Designing a miniprotein binder for an archaeal Brix domain

An arginine projects from a helix of the target, an archaeal Brix domain-containing protein, between a positively charged loop and a strand rich in tryptophan. The starting binder, 72 residues long, meets this surface with its second and third helices and the long loop between them.

Target sequence: MIGLLITTGKNADSNSRLIAKALFLCVPGSRILWRGRRTLRSMVSKARKQHMTRLCVIQKNSGEGHSLGVLQIGTASWSWLSPAIEITAVSSPKIAKKLKQSTCLKITGKRSKDLGALISHCNSNEKAESRISATSKRISFHLSNIKLLSLGVSYEKHK

Starting binder: SAEEARVRRRLRRLFRDHPFLRNFGDEFKDDPAPPAGASGRALTPEQERIYERAERLYDRLERLERRRRAAQ

The two are predicted to dock like this:
């Protein structure tokens, strides 16, 4: 079962929203629910009601940068998955075209298994419409051969 | 403001009437825990409804406070 709800922290900036939108466009079946002033627990409750098993939270750090974390949602509990992804740079090219959510995603790169596990995605043999390339230092998002976003990243294991 | 004071009074009453909320006070603040391997506590459906009432009151209070500060 694959169900990914995507949101931001309470004090989202434009880059938080750009990252969320790129992820939404590339990941079939995912949905965005903007955070507003809801607590994390309330976001989890809403994800459960939509039958989502994962909640992705893109937070603006108190200093510079962003983080991307994913919660695993169980029946009565929830917990952060490892790794967290620290985002040190956001590069967003200008896109004039309106885009629809992908129907088939392929995750590539040396860190593809880490990202795939976080969002519960397994590549298929079907022709991909979207691609996420995940390496040790960069994650990039493409849809219909259009680059949506490029992120400078590092992967942080929970302590 | 009179509206802020009214909302604060309703929050105090809600926490008085439902003491379990005191274990969750930090969750209503702006600074969520970093994504680390912590898990949340389960709530009953009735407790969820009460938690959501507290959440709505905090949301209203924050909006009122922002409006007041923007007017200064």
């Amino acid at each position: 079962m694959i169900g990914l709800l995507i949101t931001t922290g309470k004090n989202a900036d434009s880059n938080s929203r750009l990252i969320a939108k790129a992820l939404f466009l590339c990941v079939p079946g995912s949905r965005i629910l903007w955070r507003g002033r809801r607590t994390l627990r309330s976001m989890v409750s809403k994800a459960r009601k939509q039958h989502m098993t994962r909640l992705c939270v893109i937070q603006k750090n108190s200093g510079e940068g962003h983080s991307l974390g994913v919660l695993q949602i169980g029946t009565a509990s929830w917990s952060w998955l490892s790794p967290a992804i620290e985002i040190t740079a956001v590069s967003s090219p200008k896109i004039a075209k309106k885009l629809k959510q992908s129907t088939c995603l392929k995750i590539t790169g040396k860190r593809s298994k880490d990202l795939g596990a976080l969002i519960s995605h397994c590549n298929s043999n079907e022709k991909a419409e979207s691609r996420i390339s995940a390496t040790s230092k960069r994650i990039s998002f493409h849809l219909s051969n259009i680059k949506l976003l490029s992120l400078g990243v590092s992967y942080e294991k929970h302590k | 403001s009179a509206e802020e004071a009214r909302v604060r009074r309703r929050l105090r009453r809600l926490f008085r009437d439902h003491p379990f909320l005191r274990n969750f006070g930090d969750e209503f603040k702006d600074d969520p825990a970093p994504p680390a391997g912590a898990s949340g506590r389960a709530l009953t459906p009735e407790q969820e409804r009460i938690y959501e009432r507290a959440e709505r009151l905090y949301d209203r209070l924050e909006r009122l406070e922002r409006r007041r500060r923007a007017a200064q």

All structures and outcomes here come from computation, and none has been confirmed by experiment. Each trial makes replacements in the reference, the best binder so far, which at first is the starting design.

1. Would swapping the reference for the A42K, E52D variant improve predicted binding? No, it is a large setback, and the model cannot place the binder reliably. In the reference, the binder's loop residue Ala42 rests against target Ala76, while Glu52 in helix 3 has no lasting contact. With no trustworthy structure, the loss cannot be traced to either replacement.

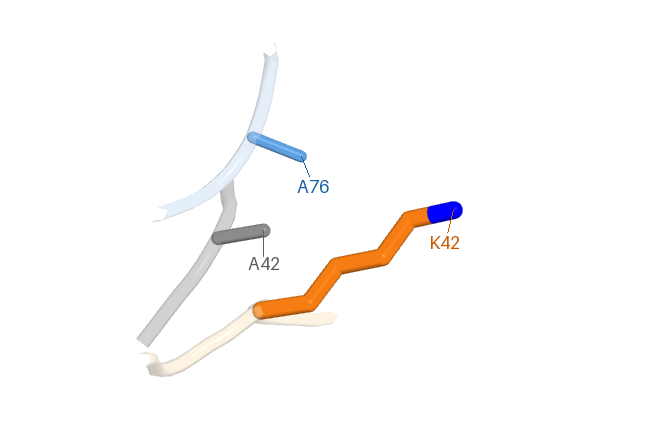
A42K beside target Ala76, with the old side chain gray, the new one orange and target residues blue. Each close-up shows one of several predicted models, with close polar atoms joined by dashes; the description keeps to bonds found in a majority of the models.

2. F28Q with P35I: keep or toss? Toss; predicted binding worsens. Binder Phe28 in helix 2 lies against target Thr39 and makes a backbone hydrogen bond to Lys10, and glutamine keeps neither contact. In the loop, isoleucine leaves the proline's place on target Trp80 and Ala84 for Glu156 and Lys159. The new contacts apparently do not repay those lost.

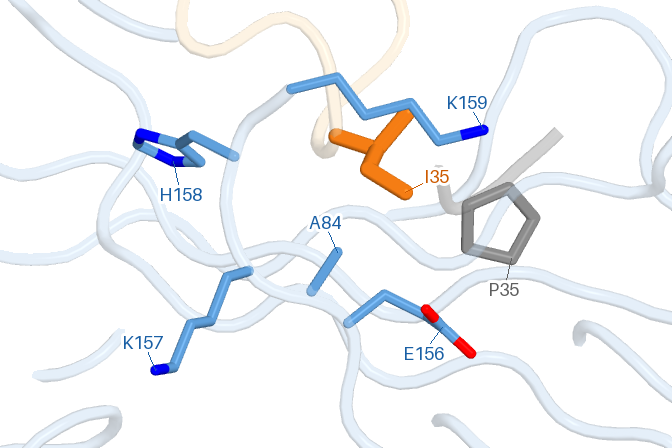
P35I with target Ala84 and Glu156 to Lys159, the old binder laid onto the new pose.

3. Does Y51E with E62D reduce predicted binding? Yes, it does. At binder position 51 in helix 3, glutamate still hydrogen-bonds to target Thr39 and adds Ser42, but lacks the ring that lay against Thr39 and Arg41. Binder Asp62 retains the salt bridge to target Arg37. The binder shifts, and its Phe24 and Glu27 lose their contacts with target Arg41, which suggests that the ring helps seat both helices.

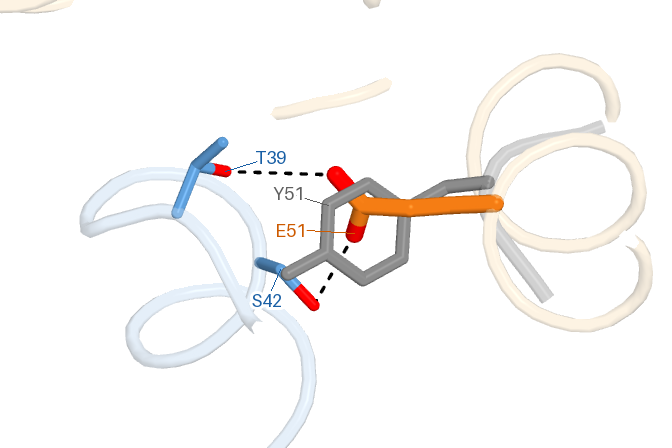
Y51E with target Thr39 and Ser42, the old binder laid onto the new pose.

4. Would adopting A33G, A38Y, S39V and E62Y improve the modelled interface? Yes, and this variant becomes the reference. Binder Tyr38 sets its ring against target Trp80, where alanine made a backbone hydrogen bond, and binder Tyr62 trades a salt bridge with target Arg37 for close packing. Gly33 and Val39 only brush the target. Elsewhere, binder Glu48 gains a hydrogen bond to target Ser45, and binder Arg66 no longer crowds the like-charged Arg37. The added aromatic surface may help, but no replacement is isolated.

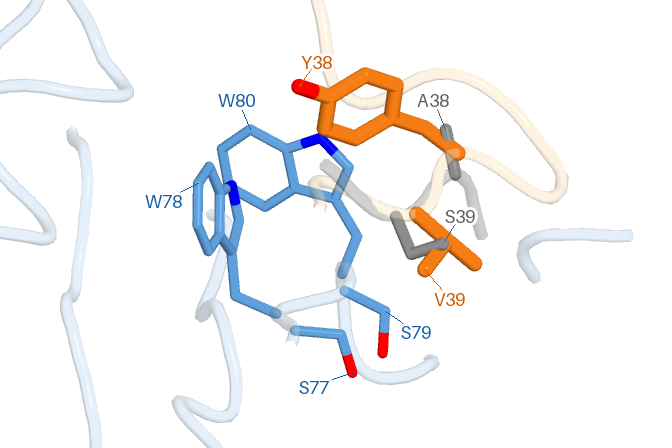
A38Y and S39V beside target Ser77, Trp78, Ser79 and Trp80.

5. G40L with D59V: keep or toss? Toss; binding is predicted to weaken. Binder Gly40 pairs its backbone with target Trp78. Leucine substitutes side-chain contact for that bond, and binder Tyr38 comes away from target Trp80. Valine at binder position 59 meets target Arg37 as aspartate did, though without the negative charge. The loop plausibly needs glycine to lie close to the strand.

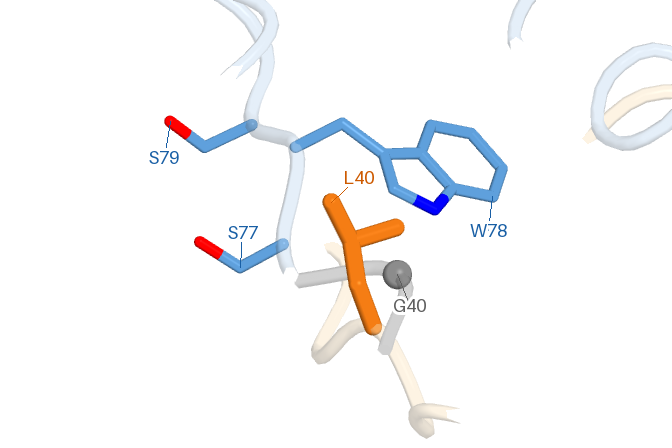
G40L beside target Ser77, Trp78 and Ser79.

6. Does combining E27A, Y38F, R41Y and Y51D lower predicted binding? Yes, greatly, and no dependable complex emerges. The binder gives up both the Glu27 carboxylate that pairs with target Arg41 and the Tyr51 ring beside it, a likely source of trouble. Phenylalanine keeps the ring that meets target Trp80, and the binder's own Arg41 bonds through its backbone, so those replacements look milder.

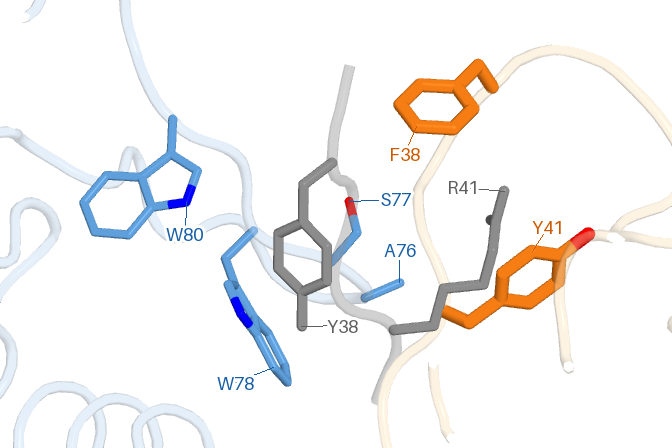
Y38F and R41Y with target Ala76, Ser77, Trp78 and Trp80, overlaid on the reference pose.

7. Would the D31Q, A36E, V39N, E55Q variant be a better predicted binder? No, it is far worse, with no settled placement. In the reference, binder Asp31 forms a salt bridge with target Arg35, and binder Glu55 hydrogen-bonds to target Thr39 and Ser42. Neutralizing both acids probably suits this positive surface poorly. Changes to binder Ala36, against target Lys159, and to the loosely held Val39 may also contribute.

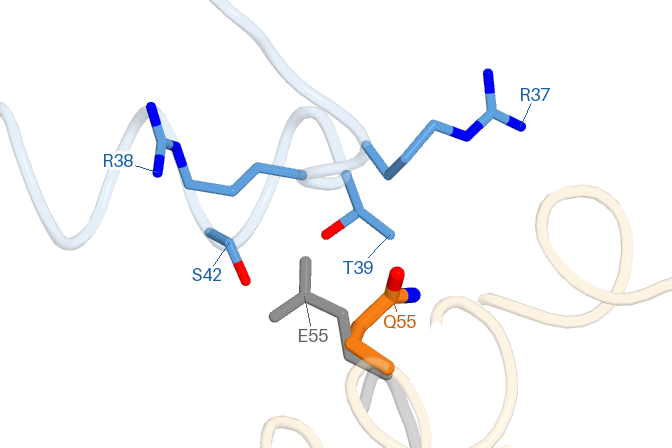
E55Q with target Arg37, Arg38, Thr39 and Ser42, overlaid on the reference pose.

8. K29T with A42K: keep or toss? Keep; predicted binding improves, giving a new reference. Binder Lys42 preserves alanine's packing and backbone pairing with target Ala76, although its charge sits near target Arg48. Binder Thr29 only grazes target Lys10, but a positive charge is gone from that neighborhood, and binder Asp30 gains a backbone hydrogen bond to Lys10. Since Lys42 is tolerated here, E52D becomes the likelier culprit in trial 1, though the backgrounds differ.

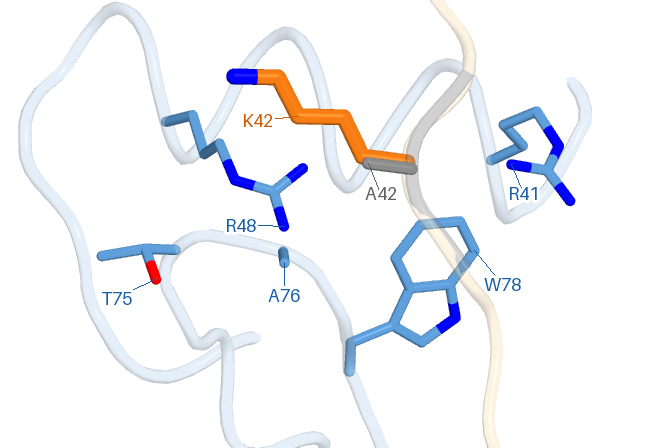
A42K among target Arg41, Arg48, Thr75, Ala76 and Trp78.

9. Does E27Q with R41G weaken predicted binding? Yes, sharply, leaving the binder's position uncertain. Glutamine matches binder Glu27 in size but cannot form its salt bridge with target Arg41. Glycine at binder position 41 could still make the backbone hydrogen bond to that arginine, but may loosen the loop. As in trial 6, the lost charge is suspect without being tested alone.

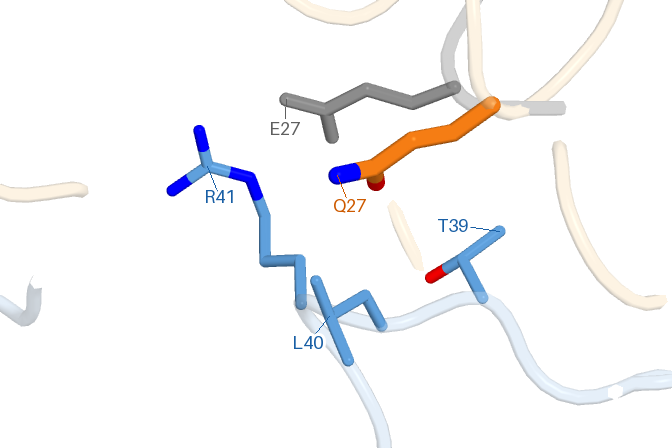
E27Q with target Thr39, Leu40 and Arg41, overlaid on the reference pose.

10. Would switching to F24E and F28L improve the computed interface? No, it is a major setback, with no credible docking. Binder Phe24 lies against target Arg41, and binder Phe28 makes a backbone hydrogen bond to target Lys10. Glutamate might seem a natural partner for arginine, but these rings probably supply bulk that helps hold helix 2 in position.

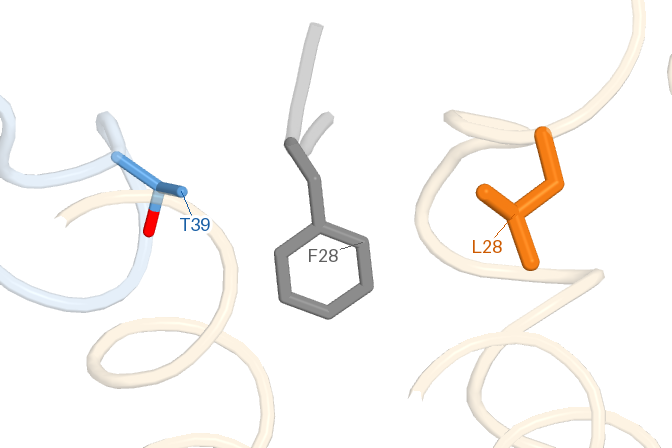
F28L beside target Thr39, overlaid on the reference pose.

11. E27D, V39I, E55N and D59M: keep or toss? Toss; predicted binding falls steeply, and the model finds no reliable arrangement. Aspartate keeps binder Glu27's charge but shortens its reach toward target Arg41. Asparagine takes both length and charge from binder Glu55, the partner of target Thr39 and Ser42. Methionine removes an acid beside target Arg37, while Val39 has little contact to lose. Any of the altered acids could matter.

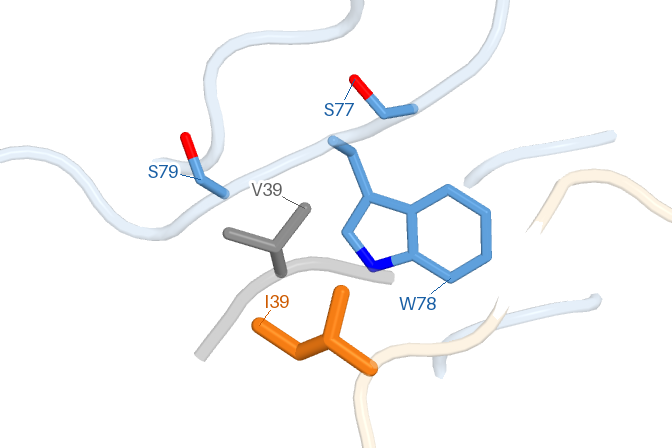
V39I with target Ser77, Trp78 and Ser79, overlaid on the reference pose.

12. Does F28Q with E55N reduce predicted binding? Yes, severely, and the complex is too uncertain to inspect. Both replacements have appeared in earlier losing variants. Asparagine may fall short of the hydrogen bonds that binder Glu55 makes to target Thr39 and Ser42, and glutamine removes the ring at binder position 28. Their separate costs remain unknown.

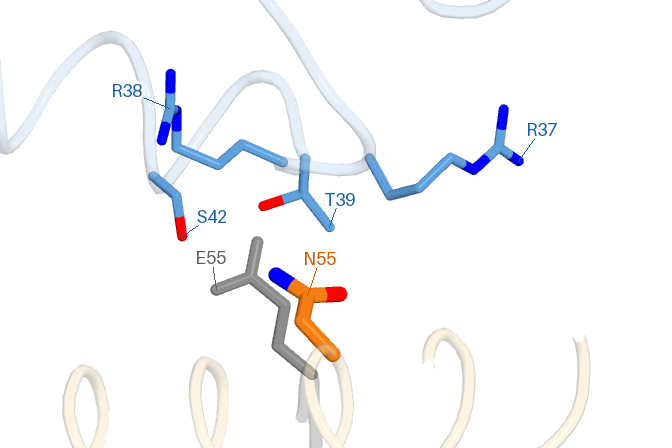
E55N with target Arg37, Arg38, Thr39 and Ser42, overlaid on the reference pose.

13. Would exchanging the reference for the P35S, R41Y variant improve predicted binding? Yes, and both replacements are carried forward. Binder Tyr41 keeps the backbone hydrogen bond to target Arg41, adds contact with Ser77 and removes a positive charge facing a positive site. Binder Ser35 merely skims target Trp80, where proline sat snugly. Meanwhile binder Tyr38 gains packing with target Leu40 and Trp78 and a hydrogen bond to Trp78, perhaps because the loop can settle differently.

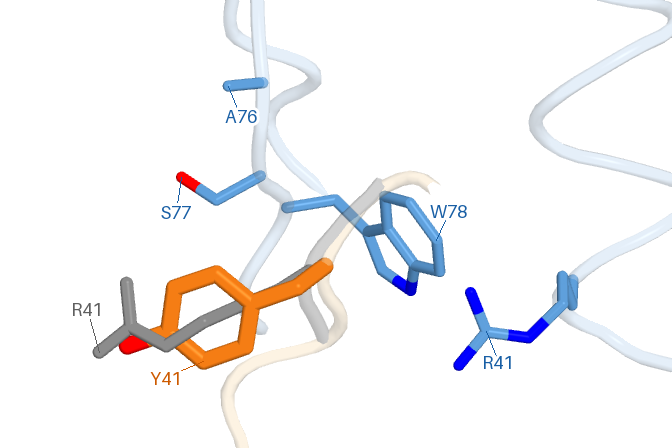
R41Y beside target Arg41, Ala76, Ser77 and Trp78.

14. D30K with Y62E: keep or toss? Either, since predicted binding is about the same; the reference stays. Binder Lys30 loses the backbone hydrogen bond to target Lys10, and binder Glu62 makes only slight contact with target Arg37. That arginine gains a salt bridge with binder Asp59 but also has binder Arg63 and Arg66 nearby. These effects may cancel, and neither Asp30 nor Tyr62 appears essential.

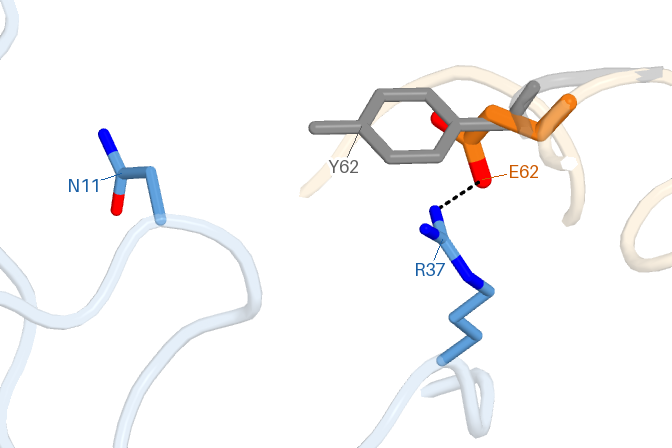
Y62E beside target Asn11 and Arg37.

15. Does D17R with D26Y reduce predicted binding? Yes, by a wide margin. Neither binder position, in helices 1 and 2 respectively, holds a stable target contact before or after. Yet the binder shifts, and its Ala36, Tyr38 and Tyr41 lose contact with target His158, Trp80 and Ser77. Direct contacts do not explain this, although a more positive binder may suit this site less well.

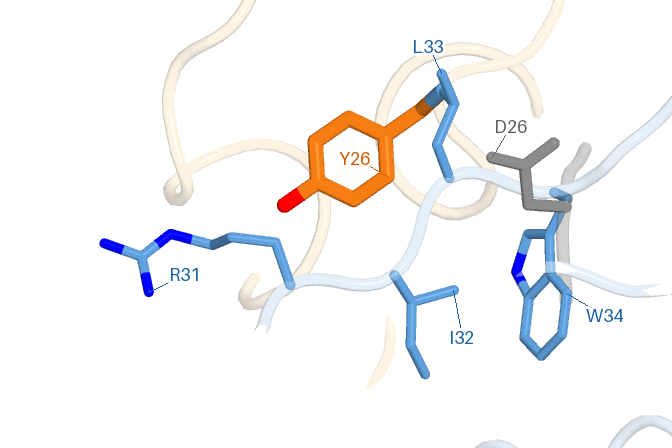
D26Y with target Arg31, Ile32, Leu33 and Trp34, the old binder laid onto the new pose.

16. Would taking D30E and Y41H improve the modelled interface? No, it is a lateral change, and the reference stands. Binder Glu30 and His41 retain the backbone hydrogen bonds to target Lys10 and Arg41, respectively. Histidine gives up tyrosine's contact with target Ser77, while binder Pro32 gains a backbone hydrogen bond to target Gln59. Bonds made through the backbone seem to allow some freedom of side chain.

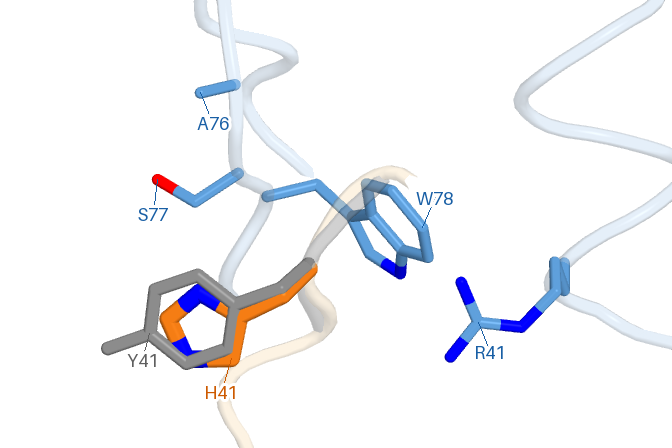
Y41H beside target Arg41, Ala76, Ser77 and Trp78.

17. E27Y, D30Y, P32H and Y51Q: keep or toss? Toss; predicted binding is much worse, with no convincing bound structure. Binder Asp30 has tolerated other replacements, and Pro32 only brushes target Gln59 and Trp80. Suspicion therefore falls mainly on losing the binder's Glu27 salt bridge and Tyr51 ring, both directed at target Arg41.

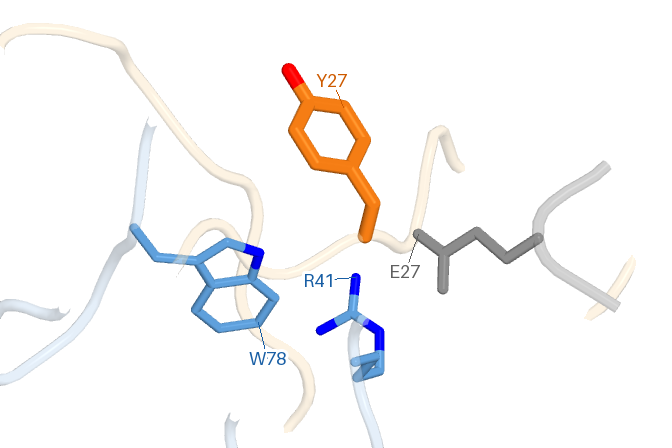
E27Y with target Arg41 and Trp78, overlaid on the reference pose.

18. Does combining F24M, P32I, K42R and D59R lower predicted binding? Yes, heavily, and the model cannot settle on a complex. Methionine removes the binder's Phe24 ring from target Arg41, and isoleucine may alter the loop's shape. The new binder arginines at positions 42 and 59 would face target Arg48 and Arg37. Repulsion is plausible, especially where an acid is reversed, but unproven.

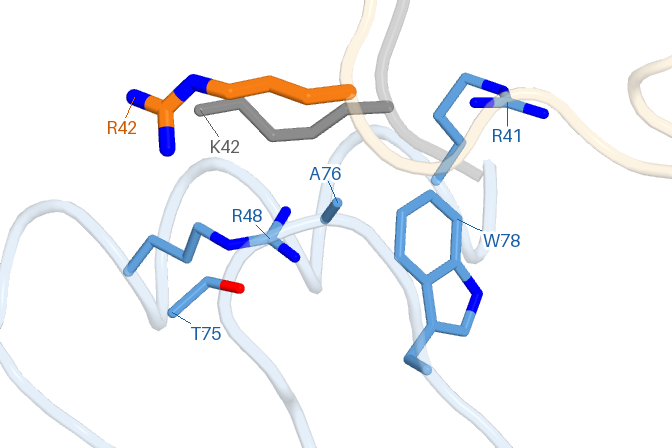
K42R with target Arg41, Arg48, Thr75, Ala76 and Trp78, overlaid on the reference pose.

19. Would moving to T29I, D31E, V39P and K42L improve predicted binding? No, it is a setback. Binder Leu42 removes the like-charge pairing with target Arg48 and adds contact with Trp78, while Ile29 and Pro39 remain peripheral. Binder Glu31 keeps the salt bridge to target Arg35 and a hydrogen bond to Gln59, but loses aspartate's hold on Lys10. The binder's Asp30 and Tyr38 also lose hydrogen bonds to target Lys10 and Trp78. These losses apparently outweigh the gains.

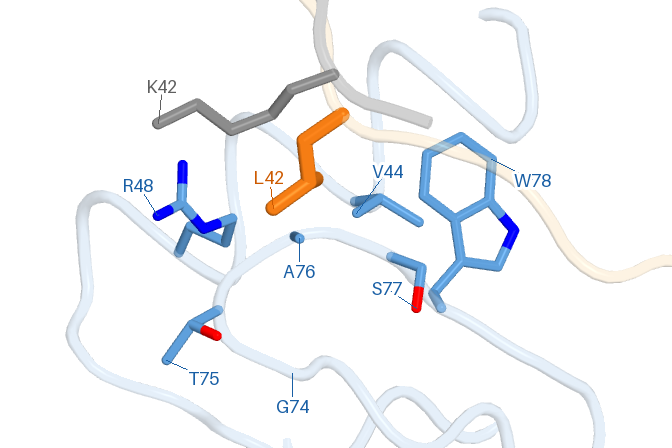
K42L with target Val44, Arg48 and Gly74 to Trp78.

The best design overall is the reference from trial 13, carrying K29T, A33G, P35S, A38Y, S39V, R41Y, A42K and E62Y. Its interface is modelled with confidence, and it is predicted to bind far better than the starting design.

Final binder: SAEEARVRRRLRRLFRDHPFLRNFGDEFTDDPGPSAGYVGYKLTPEQERIYERAERLYDRLYRLERRRRAAQ

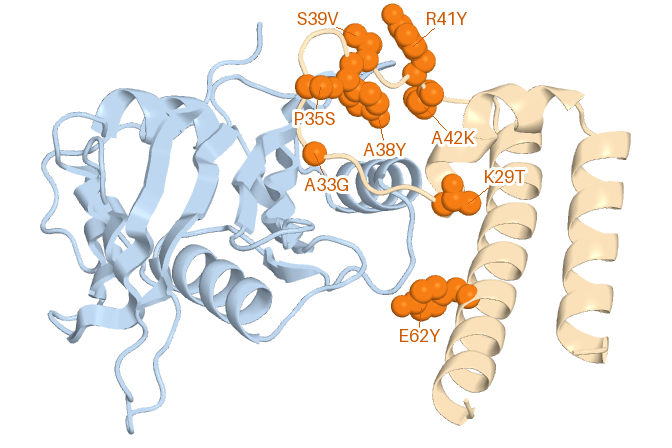
The final complex, with the target pale blue, the binder pale orange and side chains that differ from the start as orange spheres.

Because replacements came in groups, the lessons for single positions are inferences. The predictions favor surrounding target Arg41 with a glutamate at binder position 27 and aromatic rings at 24 and 51. They also favor keeping binder Phe28 near target Lys10, a glutamate at 55 to reach target Thr39 and Ser42, and a short aspartate at 31 to link target Lys10, Arg35 and Gln59.

Along the target's strand, they favor a tyrosine at binder position 38 against Leu40, Leu71, Trp78 and Trp80, and a glycine at 40 for backbone pairing with Trp78. Binder positions 41 and 42 bond through their backbones to target Arg41 and Ala76; tyrosine or histidine serves at the first, and lysine is accepted at the second. Binder positions 30 and 62 appear forgiving.

The models argue against shortening or neutralizing the acids at binder positions 27 and 55, removing the rings around target Arg41, adding bulk at position 40, or turning aspartates into arginines opposite this already positive surface.